Researcher: The target is a type 11 methyltransferase from Bacteroidota, or possibly one domain of it: MVRVFKTNITDTNLADEFIDSIHLNFSNYIANFDLEDCDNILRIESFNNEICRDSIINLLAEKGFYAEELPD

The starting binder is a nanobody: QVQLVESGGGLVQAGGSLRLSCAASRRLSPFYLLAWFRQAPGKEREFVAKIIIRNDETTYGDSVKGRFTISRDKGKNTVYLQMDSLKPEDTAVYYCAAFNLILLRPNDYEYSYWGQGTQVTVSS

Backbone model:
Amino acid sequence: MVRVFKTNITDTNLADEFIDSIHLNFSNYIANFDLEDCDNILRIESFNNEICRDSIINLLAEKGFYAEELPD
Amino acid sequence: QVQLVESGGGLVQAGGSLRLSCAASRRLSPFYLLAWFRQAPGKEREFVAKIIIRNDETTYGDSVKGRFTISRDKGKNTVYLQMDSLKPEDTAVYYCAAFNLILLRPNDYEYSYWGQGTQVTVSS
């Protein structure tokens, strides 16, 4: 399963911190950022689990950033 | 482009051990994650273990935790999966994968690369 989010994360070090946080909280998720994309894409992949959209949005929001799931 | 080649699969008795290797065709940047997955016939592909190149931080699937160990050779482009206390339920094709965690360039734009897999068969 894959979910894709538009974000306002532009800094590589911050993106790396969010990747680490996602992997710590959701060990079966694989998170990556595409910071070349103008929407600063966060991609979450899970092979055996559903992806909780609200948990990802809330994780960014706790640090003052936003995520918005992109339509299919 | 990155090519991944698995080796070390085979037939082993229950309770035995195997060590899988995955060789990458080039050195990967610290922003890569290397992982092992497996797929048994008629089942979905299952996450086994992952390691982040930057810091060697490792994570395991619940079904293999405590029995399997992922590691890598920092001097080589190789990741390993040490499989101990093998069970018949571990029988599967094991795949190596590499994930680019932070994409910064448009012309190096692939999220993941996958090997062709290596068969592991655990007999009772």
């Amino acid at each position: 399963m894959v979910r894709v989010f538009k974000t306002n994360i532009t800094d590589t070090n911050l993106a790396d911190e969010f990747i680490d946080s996602i992997h710590l909280n959701f060990s079966n998720y694989i998170a990556n950022f595409d910071l070349e994309d103008c929407d600063n894409i966060l991609r979450i992949e899970s092979f055996n689990n559903e992806i909780c959209r609200d948990s990802i949005i809330n994780l960014l929001a706790e640090k003052g950033f936003y995520a918005e799931e992109l339509p299919d | 482009q990155v090519q991944l080649v698995e080796s070390g699969g085979g037939l082993v008795q229950a309770g035995g051990s195997l060590r899988l290797s995955c060789a990458a065709s080039r050195r990967l940047s610290p922003f890569y994650l290397l992982a092992w997955f497996r797929q048994a016939p008629g089942k979905e592909r299952e996450f086994v273990a992952k390691i982040i190149i930057r810091n060697d931080e490792t994570t395991y699937g619940d079904s293999v935790k405590g029995r399997f160990t992922i590691s890598r050779d920092k001097g080589k482009n190789t990741v390993y999966l040490q499989m101990d206390s093998l069970k018949p339920e571990d029988t599967a094709v094991y795949y190596c994968a590499a994930f680019n965690l932070i994409l910064l360039r448009p012309n190096d734009y692939e999220y993941s690369y996958w090997g062709q897999g290596t068969q592991v068969t655990v007999s009772s």

Where do they meet?

Modeller: The structures and binding changes here are computational predictions, not observations. Numbering runs sequentially along each chain, without an antibody scheme. The binder's CDR2 faces a target helix carrying D16, D20, H23 and L24. CDR3 pairs its backbone with the target strand around F33, while the framework meets target N28, I30, F47 and N48.

Researcher: Taking that as the parent, what does L103F+P106T do?

Modeller: Binder L103 rests on target D34 and makes backbone hydrogen bonds with F33 and L35, while binder P106 touches target E36. The variant is predicted to bind worse, so the parent stays. Its placement is too uncertain to show why.

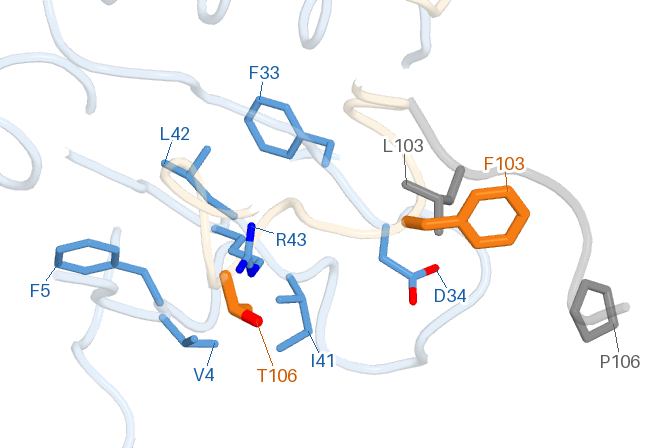
L103F+P106T laid onto the parent's pose near target F33, D34 and R43, with old side chains gray, new ones orange and target residues blue. The close-ups each come from a single predicted structure, whose polar contacts are dashed; only those that persist from model to model count as bonds in the text.

Researcher: What about N100L, where the asparagine only grazes target N32?

Modeller: Computed binding goes down, and the swap is dropped. No reliable pose emerges, leaving the loss unexplained.

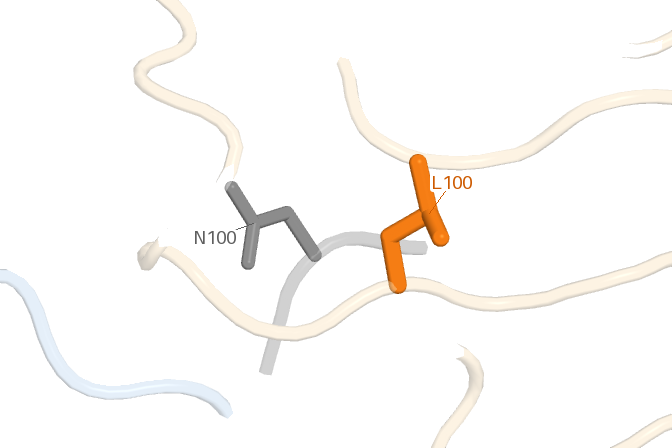
N100L, with no target residue near enough to draw.

Researcher: And E57L+R105D?

Modeller: E57 in CDR2 holds its negative charge near target D20, and R105 in CDR3 brushes target E36. This variant is predicted to bind far better and becomes the parent. L57 lies against target D20 and L24, while D105 has no lasting contact. Replacing charge repulsion with nonpolar packing is a plausible reason, though neither swap is tested alone.

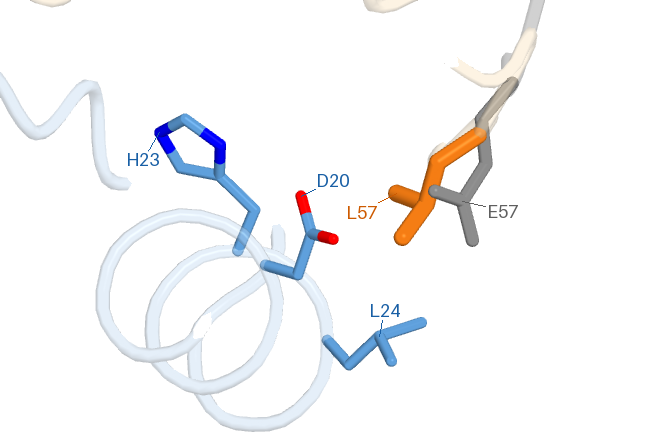
E57L beside target D20, H23 and L24.

Researcher: How does P106T fare by itself?

Modeller: In this parent, the proline has no steady partner. Computed binding is about unchanged, and the parent is retained. Threonine only skims target E36, suggesting that this position contributes little here.

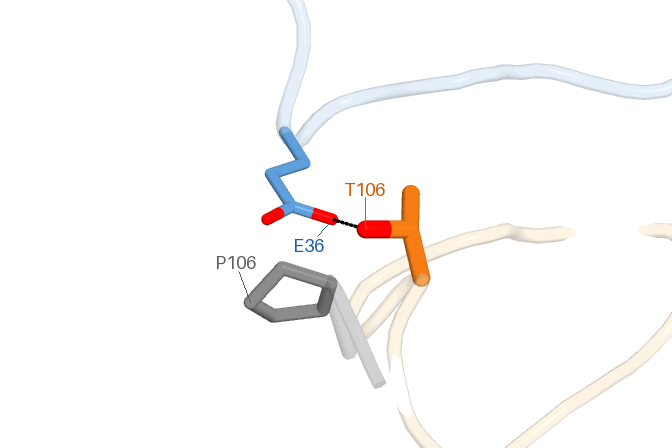
P106T beside target E36.

Researcher: What happens with F99Y+L101G in CDR3?

Modeller: Binder F99 sits against target I30 and F47. Binder L101 touches target I19 and H23 and pairs its backbone with F33. By the model, the variant is less likely to bind, so it is set aside. Y99 keeps target I30 but loses target F47, and glycine retains only the backbone bond. Lost packing at either position could be responsible.

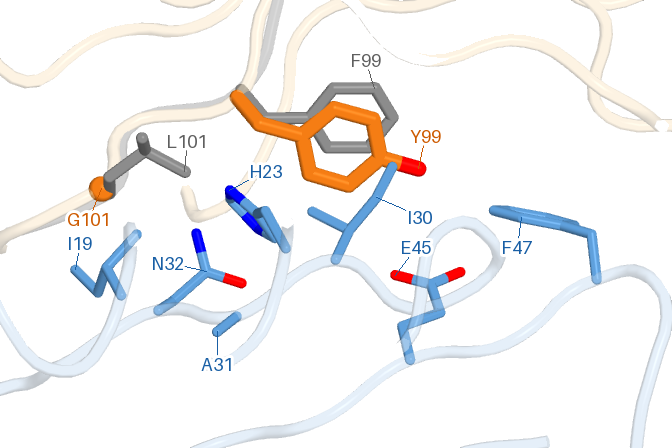
F99Y+L101G among target I19, H23, I30 and F47.

Researcher: L57K puts a positive charge where leucine meets target D20 and L24. What follows?

Modeller: It is predicted to bind worse, and leucine stays. Lysine finds no stable contact, even with acidic target D20 nearby. This position apparently gains more from a nonpolar surface than from an opposite charge on a flexible side chain.

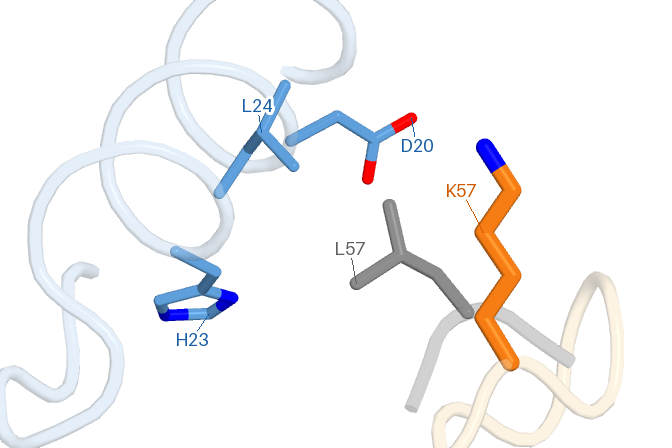
L57K near target D20, H23 and L24.

Researcher: And L103F alone? The leucine still touches target D34 and bonds to the backbone of F33 and L35.

Modeller: Computed binding goes up, making this the parent. F103 keeps target D34 and F33 but loses the L35 bond, and binder F47 gains contact with target S27. The ring may settle the binder differently, though the contacts offer no clear explanation. The earlier loss with this swap comes on another parent and alongside P106T, so context seems to matter.

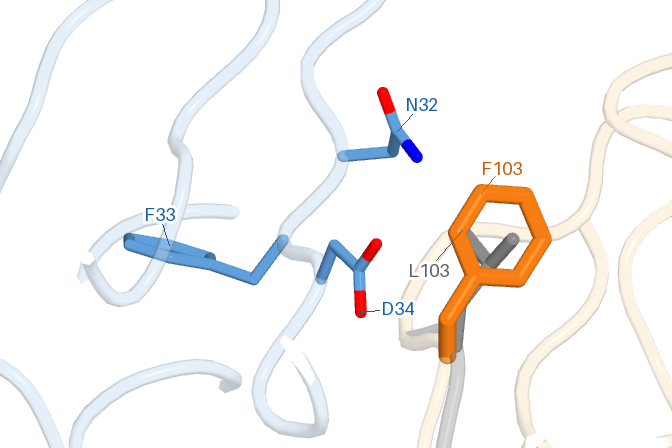
L103F beside target N32, F33 and D34.

Researcher: What does L57I+Y111T do?

Modeller: Binder L57 meets target D20 and L24. Y111 in CDR3 lies against target N32 and R43 and hydrogen-bonds to R43 and E45. The pair is predicted to bind worse and is dropped. Isoleucine keeps leucine's partners, whereas threonine holds none of tyrosine's. That points toward the shorter side chain at 111, without isolating it.

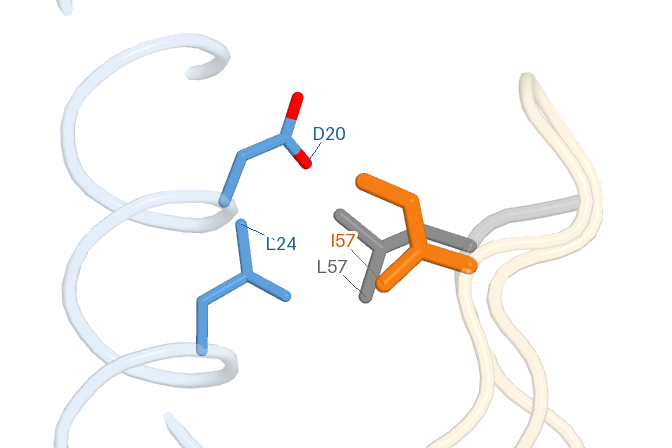
L57I against target D20 and L24.

Researcher: What about L101Q+F103L?

Modeller: Binder L101 contacts target I19 and H23, binder F103 contacts target D34, and both pair with target F33's backbone. Computed binding falls, so the parent stands. Glutamine keeps target I19 but loses H23, while leucine regains the target L35 bond. Undoing L103F probably costs something, and a long polar side chain at 101 may add to that.

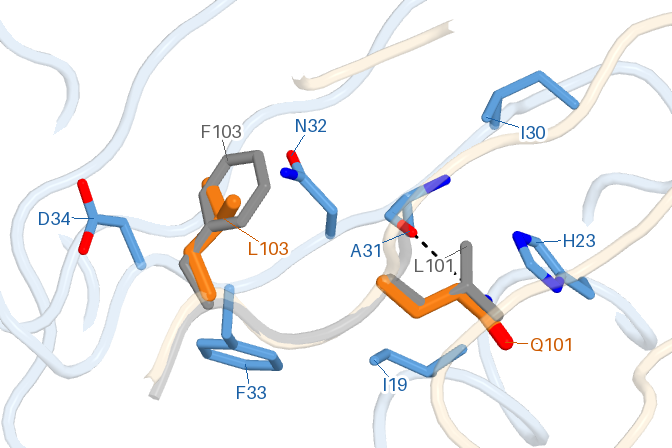
L101Q+F103L near target I19, H23, F33 and D34.

Researcher: And L57I+F99Y, where leucine touches target D20 and L24, and phenylalanine target I30 and F47?

Modeller: The model makes this variant less likely to bind, and neither swap is kept. I57 holds the same partners, but Y99 and binder W114 both lose target F47. Both variants containing F99Y lose that contact at 99, hinting that a hydroxyl suits this nonpolar patch poorly, although each carries another swap.

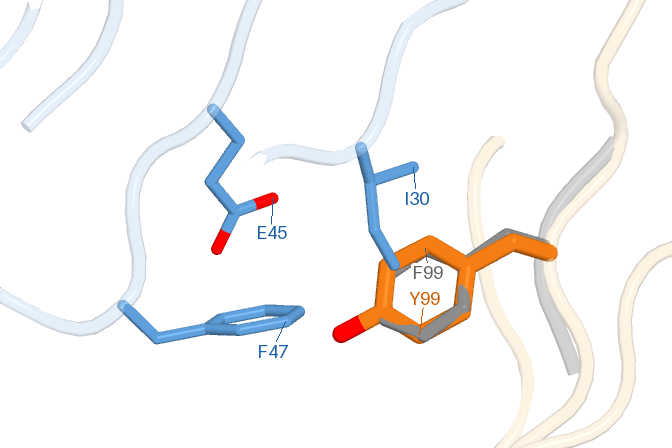
F99Y beside target I30, E45 and F47.

Researcher: Y111W replaces the tyrosine that touches target N32 and R43 and hydrogen-bonds to R43 and E45. How does it fare?

Modeller: It is predicted to bind worse, so tyrosine remains. Tryptophan preserves the packing but not the hydrogen bonds. An aromatic ring alone seems insufficient, probably because tyrosine's hydroxyl can both donate and accept bonds between these charged residues.

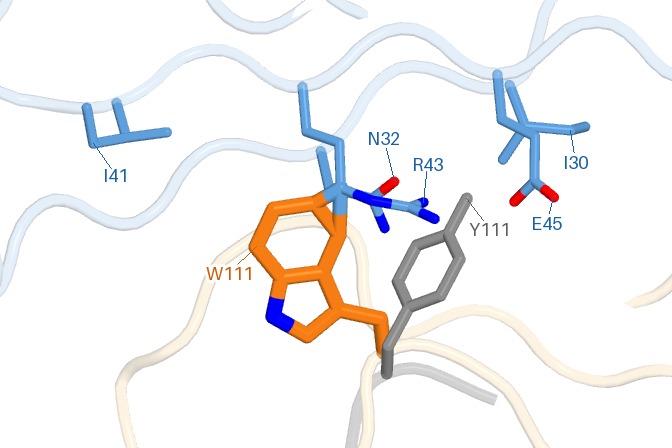
Y111W near target N32, R43 and E45.

Researcher: What comes of N55Q+L101F?

Modeller: N55 in CDR2 hydrogen-bonds to target D20, and binder L101 sits against target I19 and H23 while pairing with F33. Computed binding goes down sharply, and the variant is discarded. It has no dependable pose, so crowding at 101 and a disrupted bond at 55 are only possibilities.

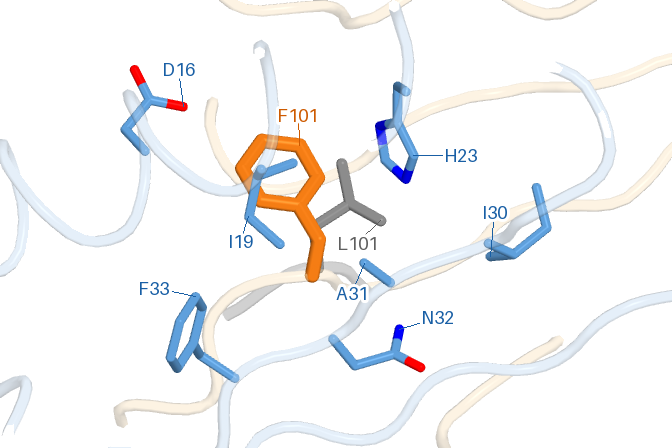
L101F among target I19, H23 and F33.

Researcher: And R54W in CDR2?

Modeller: The arginine lies along target D16 and forms salt bridges with D16 and D20. With tryptophan, the binder is far less likely to bind, by the model, so arginine stays. The variant cannot be placed reliably. Since tryptophan is uncharged, the likely cause is losing an electrostatic anchor on the acidic helix.

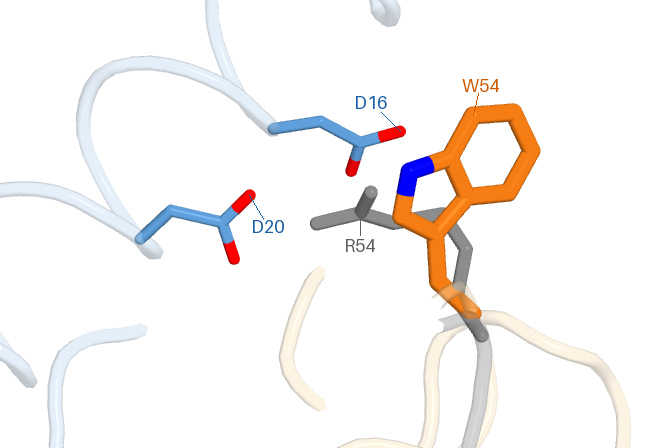
R54W beside target D16 and D20.

Researcher: What about T59I, also in CDR2, where threonine touches target S27?

Modeller: This one is predicted to bind better and becomes the parent. Isoleucine keeps target S27 and also reaches H23 and L24. Its larger, nonpolar side chain probably extends the packing beside binder L57.

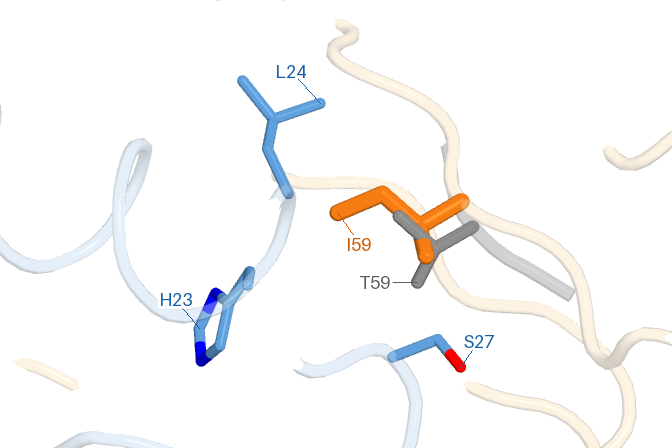
T59I with target H23, L24 and S27.

Researcher: How does L33G+L57Y compare?

Modeller: Binder L33 in CDR1 now touches target I30, and binder L57 still meets target D20 and L24. Computed binding drops steeply, and both leucines stay. No trustworthy pose shows why. Glycine could remove support or loosen the loop, and tyrosine could be too bulky against the helix.

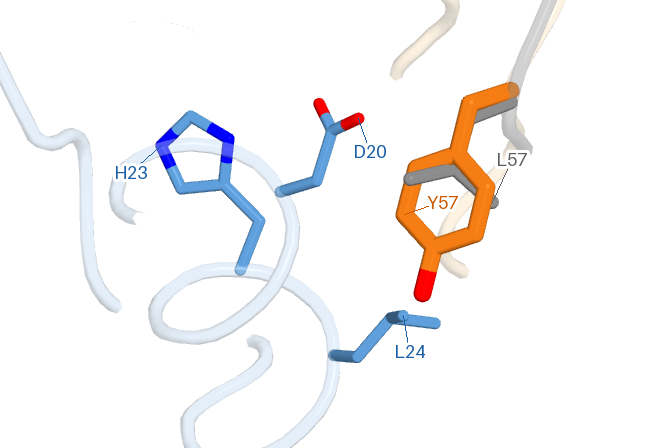
L57Y laid onto the parent's pose near target D20, H23 and L24.

Researcher: And F31A+L101T?

Modeller: F31 in CDR1 rests on target T12. Binder L101 touches target I19 and H23, with its backbone bonding to N32 and F33. By the model, the variant is more likely to bind, and it becomes the parent. The alanine has no steady contact, while threonine keeps target I19 and the F33 bond. Elsewhere, some packing disappears, but binder K50 gains target I30 and binder R54 bonds to target D16's backbone. Smaller side chains may let CDR2 settle more favorably, though neither swap can take the credit alone.

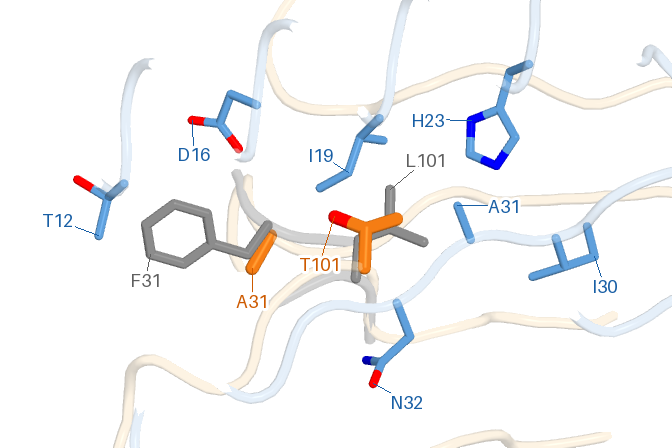
F31A+L101T near target T12, D16, I19 and H23.

Researcher: What does I52F+Y111R do?

Modeller: I52 in CDR2 only brushes target D20 and H23, while binder Y111 retains its contacts with target N32, R43 and E45. The variant is predicted to bind worse and is not kept. F52 reaches target I19 and H23, but R111 loses tyrosine's hydrogen bonds and puts positive charge beside target R43. Those costs plausibly outweigh any added packing.

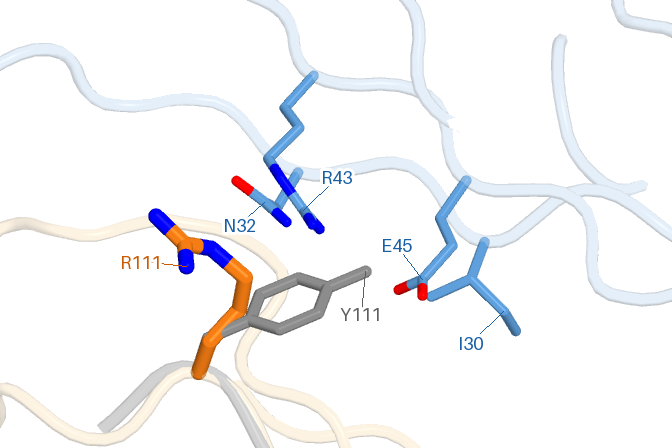
Y111R beside target N32, R43 and E45.

Researcher: Which design is best overall?

Modeller: The one carrying F31A+E57L+T59I+L101T+L103F+R105D, which has a confidently modelled interface and is predicted to bind far better than the start: QVQLVESGGGLVQAGGSLRLSCAASRRLSPAYLLAWFRQAPGKEREFVAKIIIRNDLTIYGDSVKGRFTISRDKGKNTVYLQMDSLKPEDTAVYYCAAFNTIFLDPNDYEYSYWGQGTQVTVSS

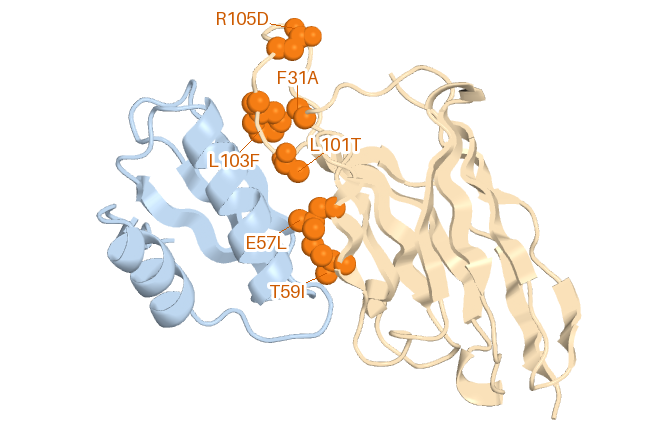
The final complex, with the target pale blue, the binder pale orange and side chains that differ from the start as orange spheres.

Researcher: So what does this target want from a binder?

Modeller: Along the target helix, the predictions favor binder R54 pairing with the acidic D16 and D20, supported by a hydrogen bond from binder N55. Beside them, they favor aliphatic side chains, leucine at 57 and isoleucine at 59, while binder K50 bonds to the backbone of the following target loop.

Along the strand, binder positions 101 and 103 pair with target F33's backbone. Phenylalanine is favored at 103, and threonine fits at 101, at least together with F31A. Binder F37, F99 and W114 cover the nonpolar patch of target I30 and F47, and binder Y111 offers a ring and hydroxyl to target R43 and E45.

The predictions argue against replacing binder R54 or Y111, putting leucine at 100, or placing a charge at 57. More tentatively, because these swaps come in pairs, they disfavor tyrosine at 57 or 99, glycine at 33, and glycine, glutamine or phenylalanine at 101.